Biochemist: The target is a bacterial four helix bundle protein: MTGSFISPHGGYHTLLSYQKAQIVYDATVYFCNRFYLKPDRTIDRMVQAARLGMQNIVEGSQAPGASKETEIRLTSVARASLEELLEDYRDFLRGQGLQEWPQGHPYTKRMRELNGQPGADYETFRKGIEHADPEVSANVVIWLVKVTTFLLDTQLQQLEQTYLKDGGLRERMYNARLAEHSKPKNGI

The starting minibinder is: MLEELRQIVKDFDADDPTDEGLRKVTEYFIAMPNTPEGENDDEKESRELLQYLILQYGDLIYDFIH

Folding the sequences together gives this model.
């Protein structure tokens, strides 16, 4: 097992979310240096969002125990930073007249295969990240950001269950919607 | 749970995941206990299959819930 879904105290290096966020950060530095005309303030914004996404995972994982509320808050900030980064990549595609790939795209399926390899790291995704076509590079990083953000969602869900007895508001609303859809129809 | 997760993995790997399948994965994840301590072999395999599904299809699940 190359990583974990649960934050061990002081062991953030083994978290899958941190490992993916590190790839996202490195990829964003490469992307901005290659595909933006300099100077451009967008470069600083994107790199900072990726760094905050990565760094707040680290800080959150180092605050367990009596500071579980702090861990939840820092992990939430990391998630929000990655959501901002996702929109920055989408803005790049739109500004260049390029397209975000749909879920059935062959390259999206290829990304799942690559991500399933043991110890997937930056080198695993390098051909996509460093592709000469900026549409390919941006879509590869968007894919990684989506997976990383969902990994943070799972961490938040687990932290909230442990710490907030009734779960978070989003979870309670989601569970209520699931129960409503599962109810048998009453034909009488 | 374990047999349903095994079937979901087979279905997702064979064809594009459906919205119903993605909803079930999300339901099972929410229901999964936070800690693996005291799990029997079936519970351990269920946790491993959910972790596989999250890692492999996290982008689709992200789009489904957002």
């Amino acid at each position: 097992m190359t990583g974990s879904f649960i934050s061990p105290h002081g062991g953030y290096h083994t978290l899958l979310s941190y490992q993916k966020a590190q790839i996202v950060y490195d990829a964003t530095v490469y992307f901005c240096n290659r595909f933006y005309l300099k100077p451009d303030r967008t470069i600083d914004r994107m790199v900072q969002a990726a760094r905050l996404g990565m760094q707040n995972i680290v800080e959150g994982s180092q605050a367990p125990g009596a500071s579980k509320e702090t861990e939840i808050r820092l992990t939430s900030v990391a998630r929000a930073s990655l959501e901002e980064l996702l929109e920055d990549y989408r803005d790049f595609l739109r500004g260049q007249g390029l397209q975000e790939w749909p879920q059935g795209h062959p390259y999206t399926k290829r990304m799942r295969e690559l991500n399933g390899q043991p110890g997937a790291d930056y080198e695993t995704f390098r051909k996509g990240i460093e592709h000469a076509d900026p549409e390919v590079s941006a879509n590869v990083v968007i894919w990684l950001v989506k997976v990383t953000t969902f990994l943070l969602d799972t961490q938040l869900q687990q932290l909230e269950q442990t710490y907030l007895k009734d779960g978070g508001l989003r979870e309670r609303m989601y569970n209520a919607r699931l129960a409503e859809h599962s109810k048998p129809k009453n034909g009488i | 749970m374990l047999e349903e997760l095994r079937q979901i993995v087979k279905d997702f790997d064979a064809d594009d995941p459906t919205d119903e399948g993605l909803r079930k994965v999300t339901e099972y994840f929410i229901a999964m206990p936070n800690t693996p301590e005291g799990e029997n072999d079936d519970e351990k395999e269920s946790r491993e299959l959910l972790q596989y599904l999250i890692l492999q299809y996290g982008d689709l699940i992200y789009d489904f819930i957002h």

Structural biologist: Every structure and binding outcome here is predicted rather than measured.

Biochemist: In binder helix 2, Phe29 rests against target Thr154, Gln157 and Gln158, while Gln51 in helix 3 has no lasting contact. What would you expect from Phe29→Glu/Gln51→Leu?

Structural biologist: Expect roughly unchanged binding. Glu29 hydrogen-bonds to target Tyr12 and His13, and Leu51 meets target Leu16, perhaps offsetting the lost ring. We keep the starting design.

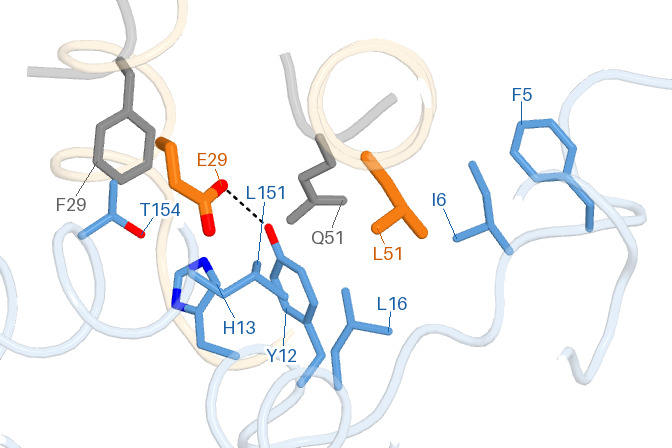
Phe29→Glu/Gln51→Leu near target Tyr12, His13, Leu16 and Thr154, with old side chains gray, new ones orange and target residues blue. These views use one predicted model apiece and draw its polar contacts as dashes; the text goes by what most predictions agree on, which may be fewer bonds.

Biochemist: Glu27 in helix 2 has no steady partner, and Ile54 in helix 3 touches target Phe150, Leu151 and Thr154. Say we engineer Glu27→His/Ile54→Tyr. Gain, loss or no real change?

Structural biologist: No real change is predicted, so neither stays. His27 also finds no partner, and Tyr54 covers Phe150 and Thr154 without Leu151.

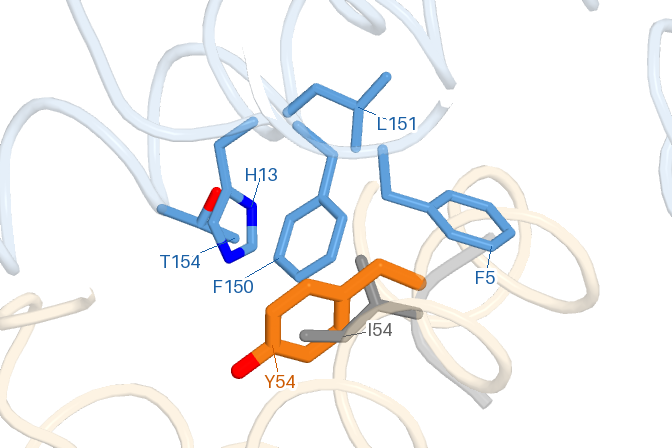
Ile54→Tyr beside target Phe150, Leu151 and Thr154.

Biochemist: In helix 3, Asp59 forms a salt bridge with target Arg112 and a hydrogen bond with Trp143, while Leu60 touches target Gln103 and Arg112. How would you label Asp59→Val/Leu60→Thr?

Structural biologist: A predicted loss. Val59 still touches Trp143 but can make neither polar bond, Thr60 hardly reaches the target, and the binder shifts. Either replacement could be responsible.

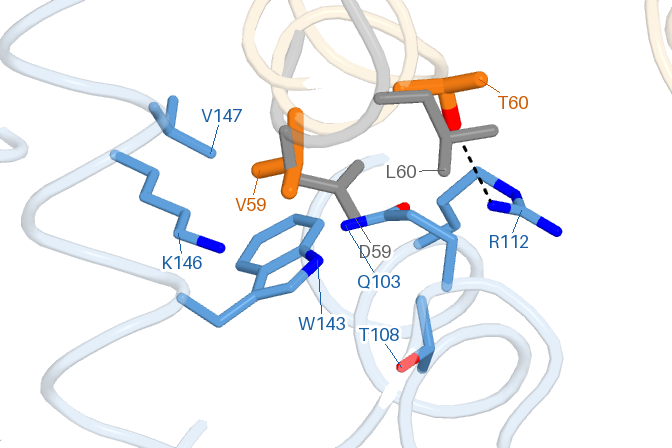
Asp59→Val/Leu60→Thr with target Gln103, Arg112, Trp143 and Lys146.

Biochemist: A turn beyond Leu60, Asp63 bonds to target Gln103 and Lys146. Is Leu60→Asp/Asp63→Ile stronger or weaker than the best design so far?

Structural biologist: Much weaker, by prediction. No reliable bound arrangement emerges, so I can only suspect that losing the leucine's packing and the Lys146 salt bridge is costly.

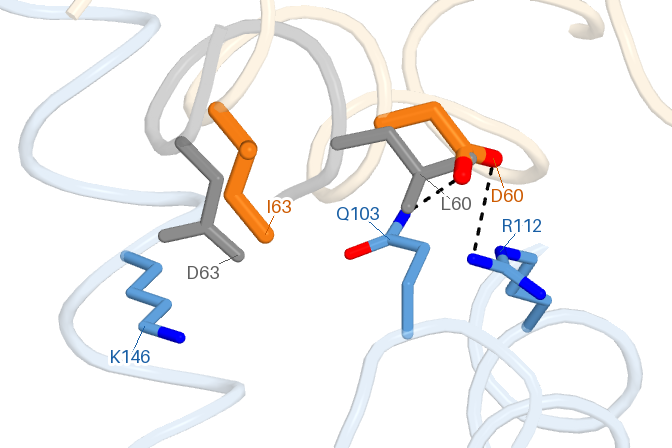
Leu60→Asp/Asp63→Ile with target Gln103, Arg112 and Lys146.

Biochemist: Also in helix 3, Leu55 contacts target Asn115, and Tyr62 hydrogen-bonds to target Glu83 while lying against Leu86, Lys146 and Thr149. Is Leu55→Pro/Tyr62→Pro better, worse or equivalent?

Structural biologist: A far worse binder in the prediction, with no convincing placement. Proline lacks the backbone hydrogen that helices rely on, so two probably disrupt this one.

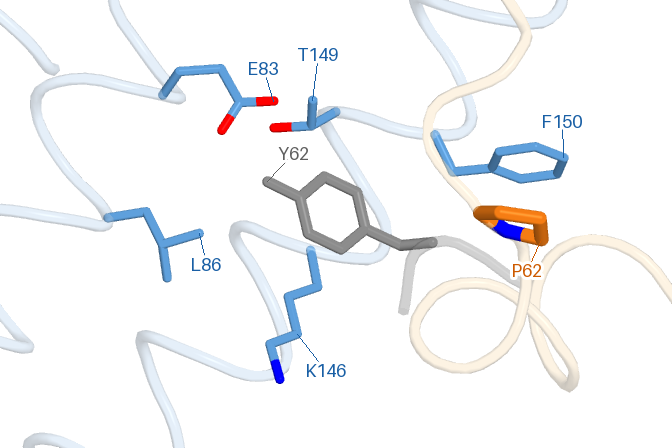
Tyr62→Pro, overlaid on the earlier pose, near target Glu83, Leu86 and Lys146.

Biochemist: Gln56 in helix 3 touches target Arg112 and hydrogen-bonds to its backbone. If we make Gln56→Lys, do we lose affinity?

Structural biologist: No, predicted affinity rises sharply. Lys56 lies along Arg112 and forms a salt bridge with target Glu113, which likely drives the gain. The binder also resettles, bringing its Phe29 against target His13 and Leu16. This becomes the best design so far.

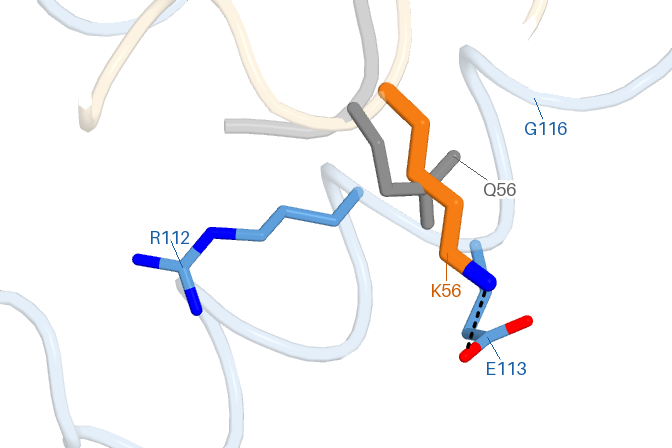
Gln56→Lys with target Arg112, Glu113 and Gly116.

Biochemist: With Lys56 paired to target Glu113, what would you expect from Lys56→Glu?

Structural biologist: Expect much weaker binding. Glu56 only grazes target Arg112 and Gly116, and the binder moves, taking Phe29 off target His13. Repulsion from Glu113 probably replaces attraction, so Lys56 stays.

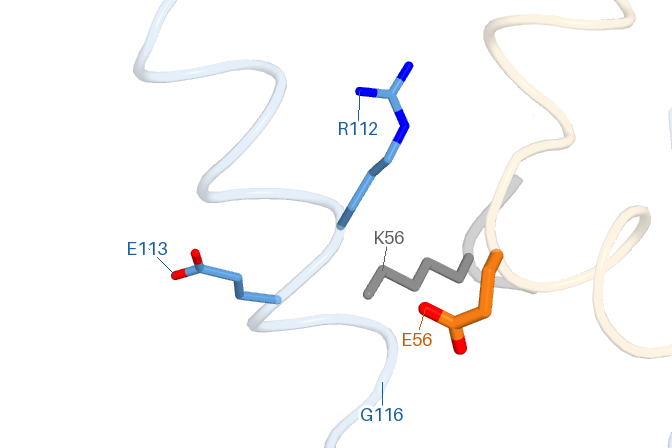
Lys56→Glu with target Arg112, Glu113 and Gly116.

Biochemist: In the binder's loop, Asn34 now hydrogen-bonds to target Tyr12, His13 and Gln158, and Pro36 leans on Tyr12. Say we introduce Asn34→Met/Pro36→Phe. Gain, loss or neither?

Structural biologist: A computed loss. The pose changes, Met34 merely rests on His13, and Phe36 finds no stable partner. Methionine cannot reproduce those hydrogen bonds, though removing proline may matter too.

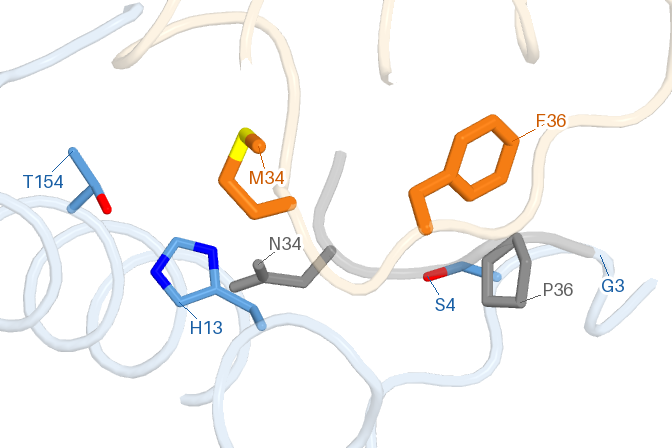
Asn34→Met/Pro36→Phe near target His13 and Thr154, with the old binder overlaid on the new pose.

Biochemist: Gln51 now touches target Leu16, and Ile54 target Phe150. Would you label Gln51→Ile/Ile54→Val gain, loss or neutral?

Structural biologist: A predicted gain, and both are carried forward. Their partners stay the same. Nonpolar isoleucine may suit Leu16 better than glutamine does, but its effect cannot be separated from valine's.

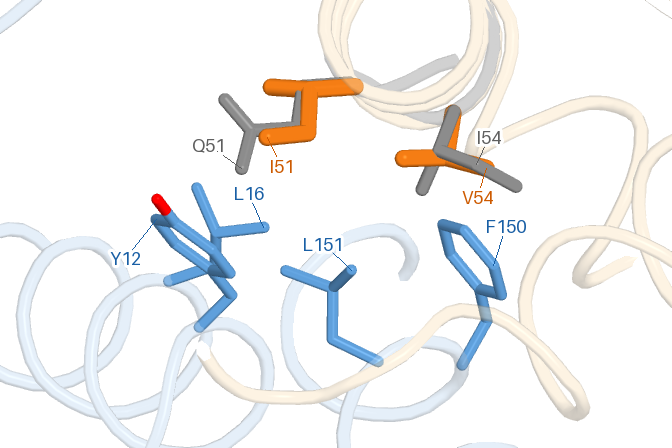
Gln51→Ile/Ile54→Val with target Tyr12, Leu16, Phe150 and Leu151.

Biochemist: Arg47 in helix 3 lies against target Tyr12 and hydrogen-bonds to it. Does Arg47→Asp give a stronger binder or a weaker one?

Structural biologist: A weaker one, as modelled. Asp47 scarcely reaches Tyr12, probably being too short, and binder Met32 and Asn34 lose their packing against target His13.

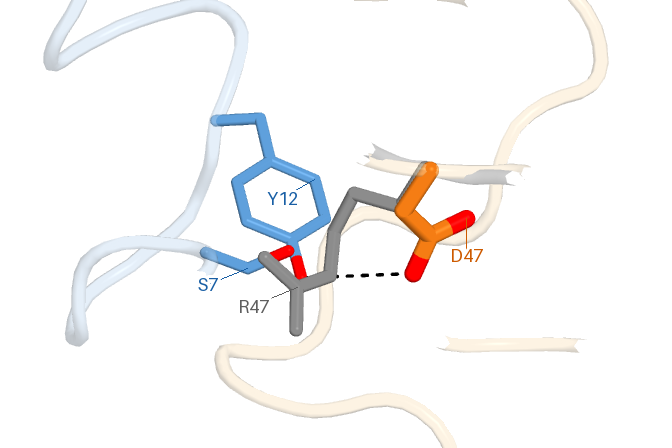
Arg47→Asp near target Ser7 and Tyr12.

Biochemist: Ile30 in helix 2 sits against target Thr154, Gln157 and Gln158, while Gly58 in helix 3 just brushes target Val147 and Phe150. How do you rate Ile30→Glu/Gly58→Phe?

Structural biologist: Predicted binding is far worse. Glu30 largely loses contact. Phe58 presses against target Trp143, Lys146, Val147 and Phe150, but binder Asp59 loses Trp143. Crowding at 58, lost packing at 30 or both could explain it.

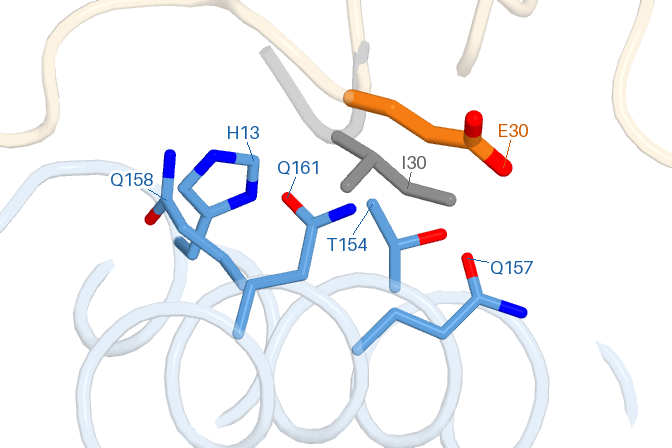
Ile30→Glu beside target Thr154, Gln157 and Gln158.

Biochemist: Pro36 touches target Met1 and Tyr12, and Tyr62 still bonds to target Glu83. Does Pro36→His/Tyr62→Arg cost affinity?

Structural biologist: Yes, predicted affinity falls steeply. Without a dependable pose, there are no contacts to explain why.

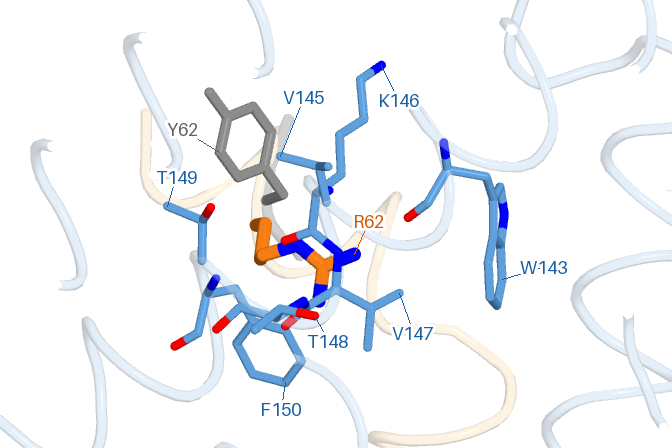
Tyr62→Arg, overlaid on the earlier pose, near target Lys146, Thr149 and Phe150.

Biochemist: Loop residue Glu37 has no regular partner, while Lys56 pairs with target Glu113. What would you expect from Glu37→Tyr/Lys56→Asp?

Structural biologist: Expect far weaker binding. The binder shifts, Tyr37 skims target Gln158, and Asp56 hardly meets target Arg112. The salt bridge is gone, and the earlier glutamate result makes the acid at 56 the likelier cause.

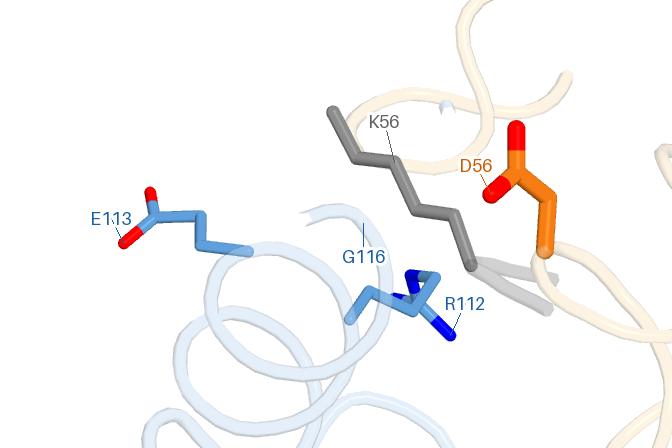
Lys56→Asp with target Arg112, Glu113 and Gly116.

Biochemist: Asn34 bonds to target Tyr12, His13 and Gln158, and Tyr62 to target Glu83. Say we make Asn34→Asp/Tyr62→Arg. Gain, loss or no real change?

Structural biologist: No real change in predicted binding, so neither is adopted. Asp34 preserves the bonds to Tyr12 and His13. Arg62 forms a salt bridge with Glu83, perhaps offset by the nearby positive charge of target Arg90. Arginine can therefore fit, suggesting that its earlier setback involves His36 or that particular combination.

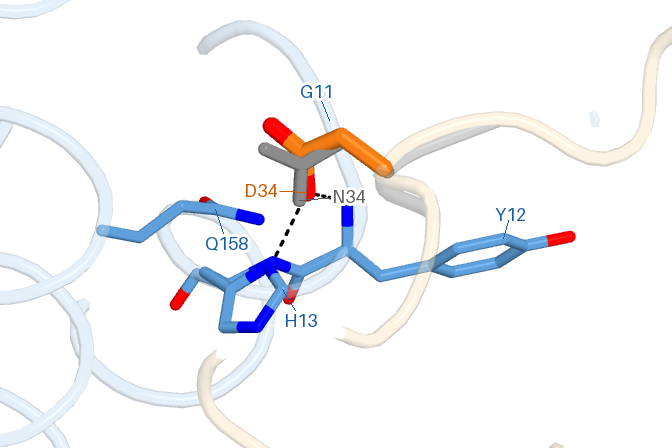
Asn34→Asp with target Gly11, Tyr12, His13 and Gln158.

Biochemist: Phe29 now nestles among target His13, Leu16, Leu151 and Thr154. What label does Phe29→Arg get?

Structural biologist: A predicted loss. Arg29 gains a salt bridge to target Asp153 but leaves His13 and both leucines, and binder Ile30 loses contacts too. The charge pair apparently cannot repay that packing.

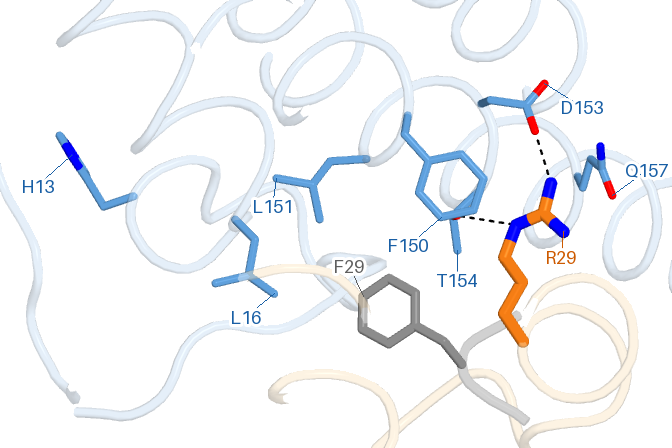
Phe29→Arg among target His13, Leu16, Leu151 and Asp153.

Biochemist: Neither Glu37 nor Asn40 in the loop holds on to the target. Is Glu37→Asp/Asn40→Asp stronger or weaker?

Structural biologist: Neither; it is predicted to bind about equally. Both aspartates also lack lasting contacts, which probably explains it. The best design so far stands.

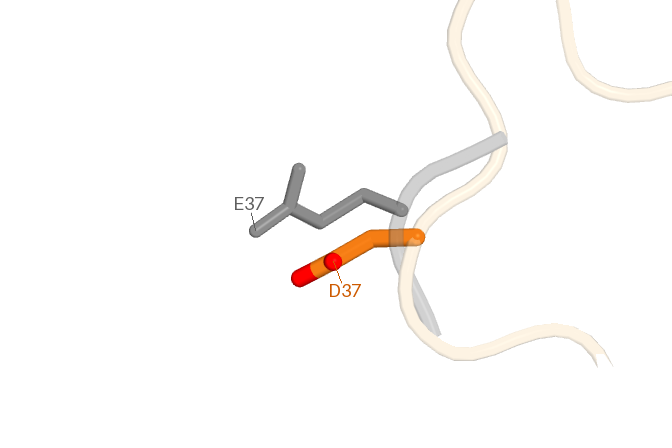
Glu37→Asp, with the old binder overlaid on the new pose and no target residue close enough to show.

Biochemist: Pro36 rests on target Met1 and Tyr12, and Ile61 in helix 3 on target Phe150. Is Pro36→Asp/Ile61→Leu better, worse or equivalent?

Structural biologist: A better binder by prediction, and both are kept. Asp36 only brushes Tyr12 and Leu61 retains Phe150, which hardly explains the gain. New contacts elsewhere may contribute: binder Asp15, Thr26 and Val54 engage target Lys109, Phe150 and Leu151, respectively.

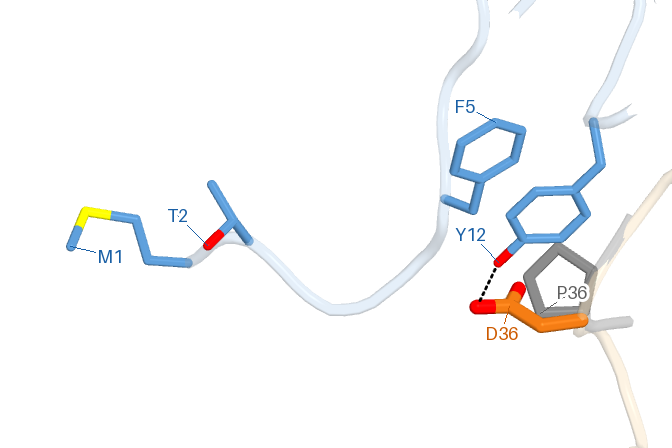
Pro36→Asp near target Met1, Phe5 and Tyr12.

Biochemist: Which design comes out best overall?

Structural biologist: The one carrying Pro36→Asp/Gln51→Ile/Ile54→Val/Gln56→Lys/Ile61→Leu, predicted to bind far better than the start: MLEELRQIVKDFDADDPTDEGLRKVTEYFIAMPNTDEGENDDEKESRELLIYLVLKYGDLLYDFIH

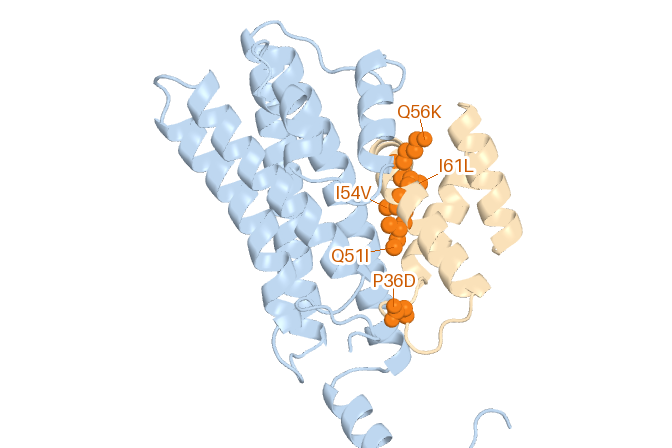
The final complex, with the target pale blue, the binder pale orange and side chains that differ from the start as orange spheres.

Biochemist: So what does this target want from a binder?

Structural biologist: Most clearly, the predictions favor lysine at binder position 56, facing target Glu113. Single replacements also support Phe29 against target His13 and Leu16, and the long Arg47 against target Tyr12.

Paired replacements give less certain support for aliphatic side chains at 51, 54 and 61, covering target Leu16, Leu151 and Phe150, and for keeping Ile30, Leu60 and the acids at 59 and 63, which face target Arg112 and Lys146. Position 34 seems to want a short hydrogen-bonding side chain, and 62 one that bonds to target Glu83.

The predictions argue against acids at 56 or 47 and arginine at 29, and probably against prolines in helix 3 or bulk at 58.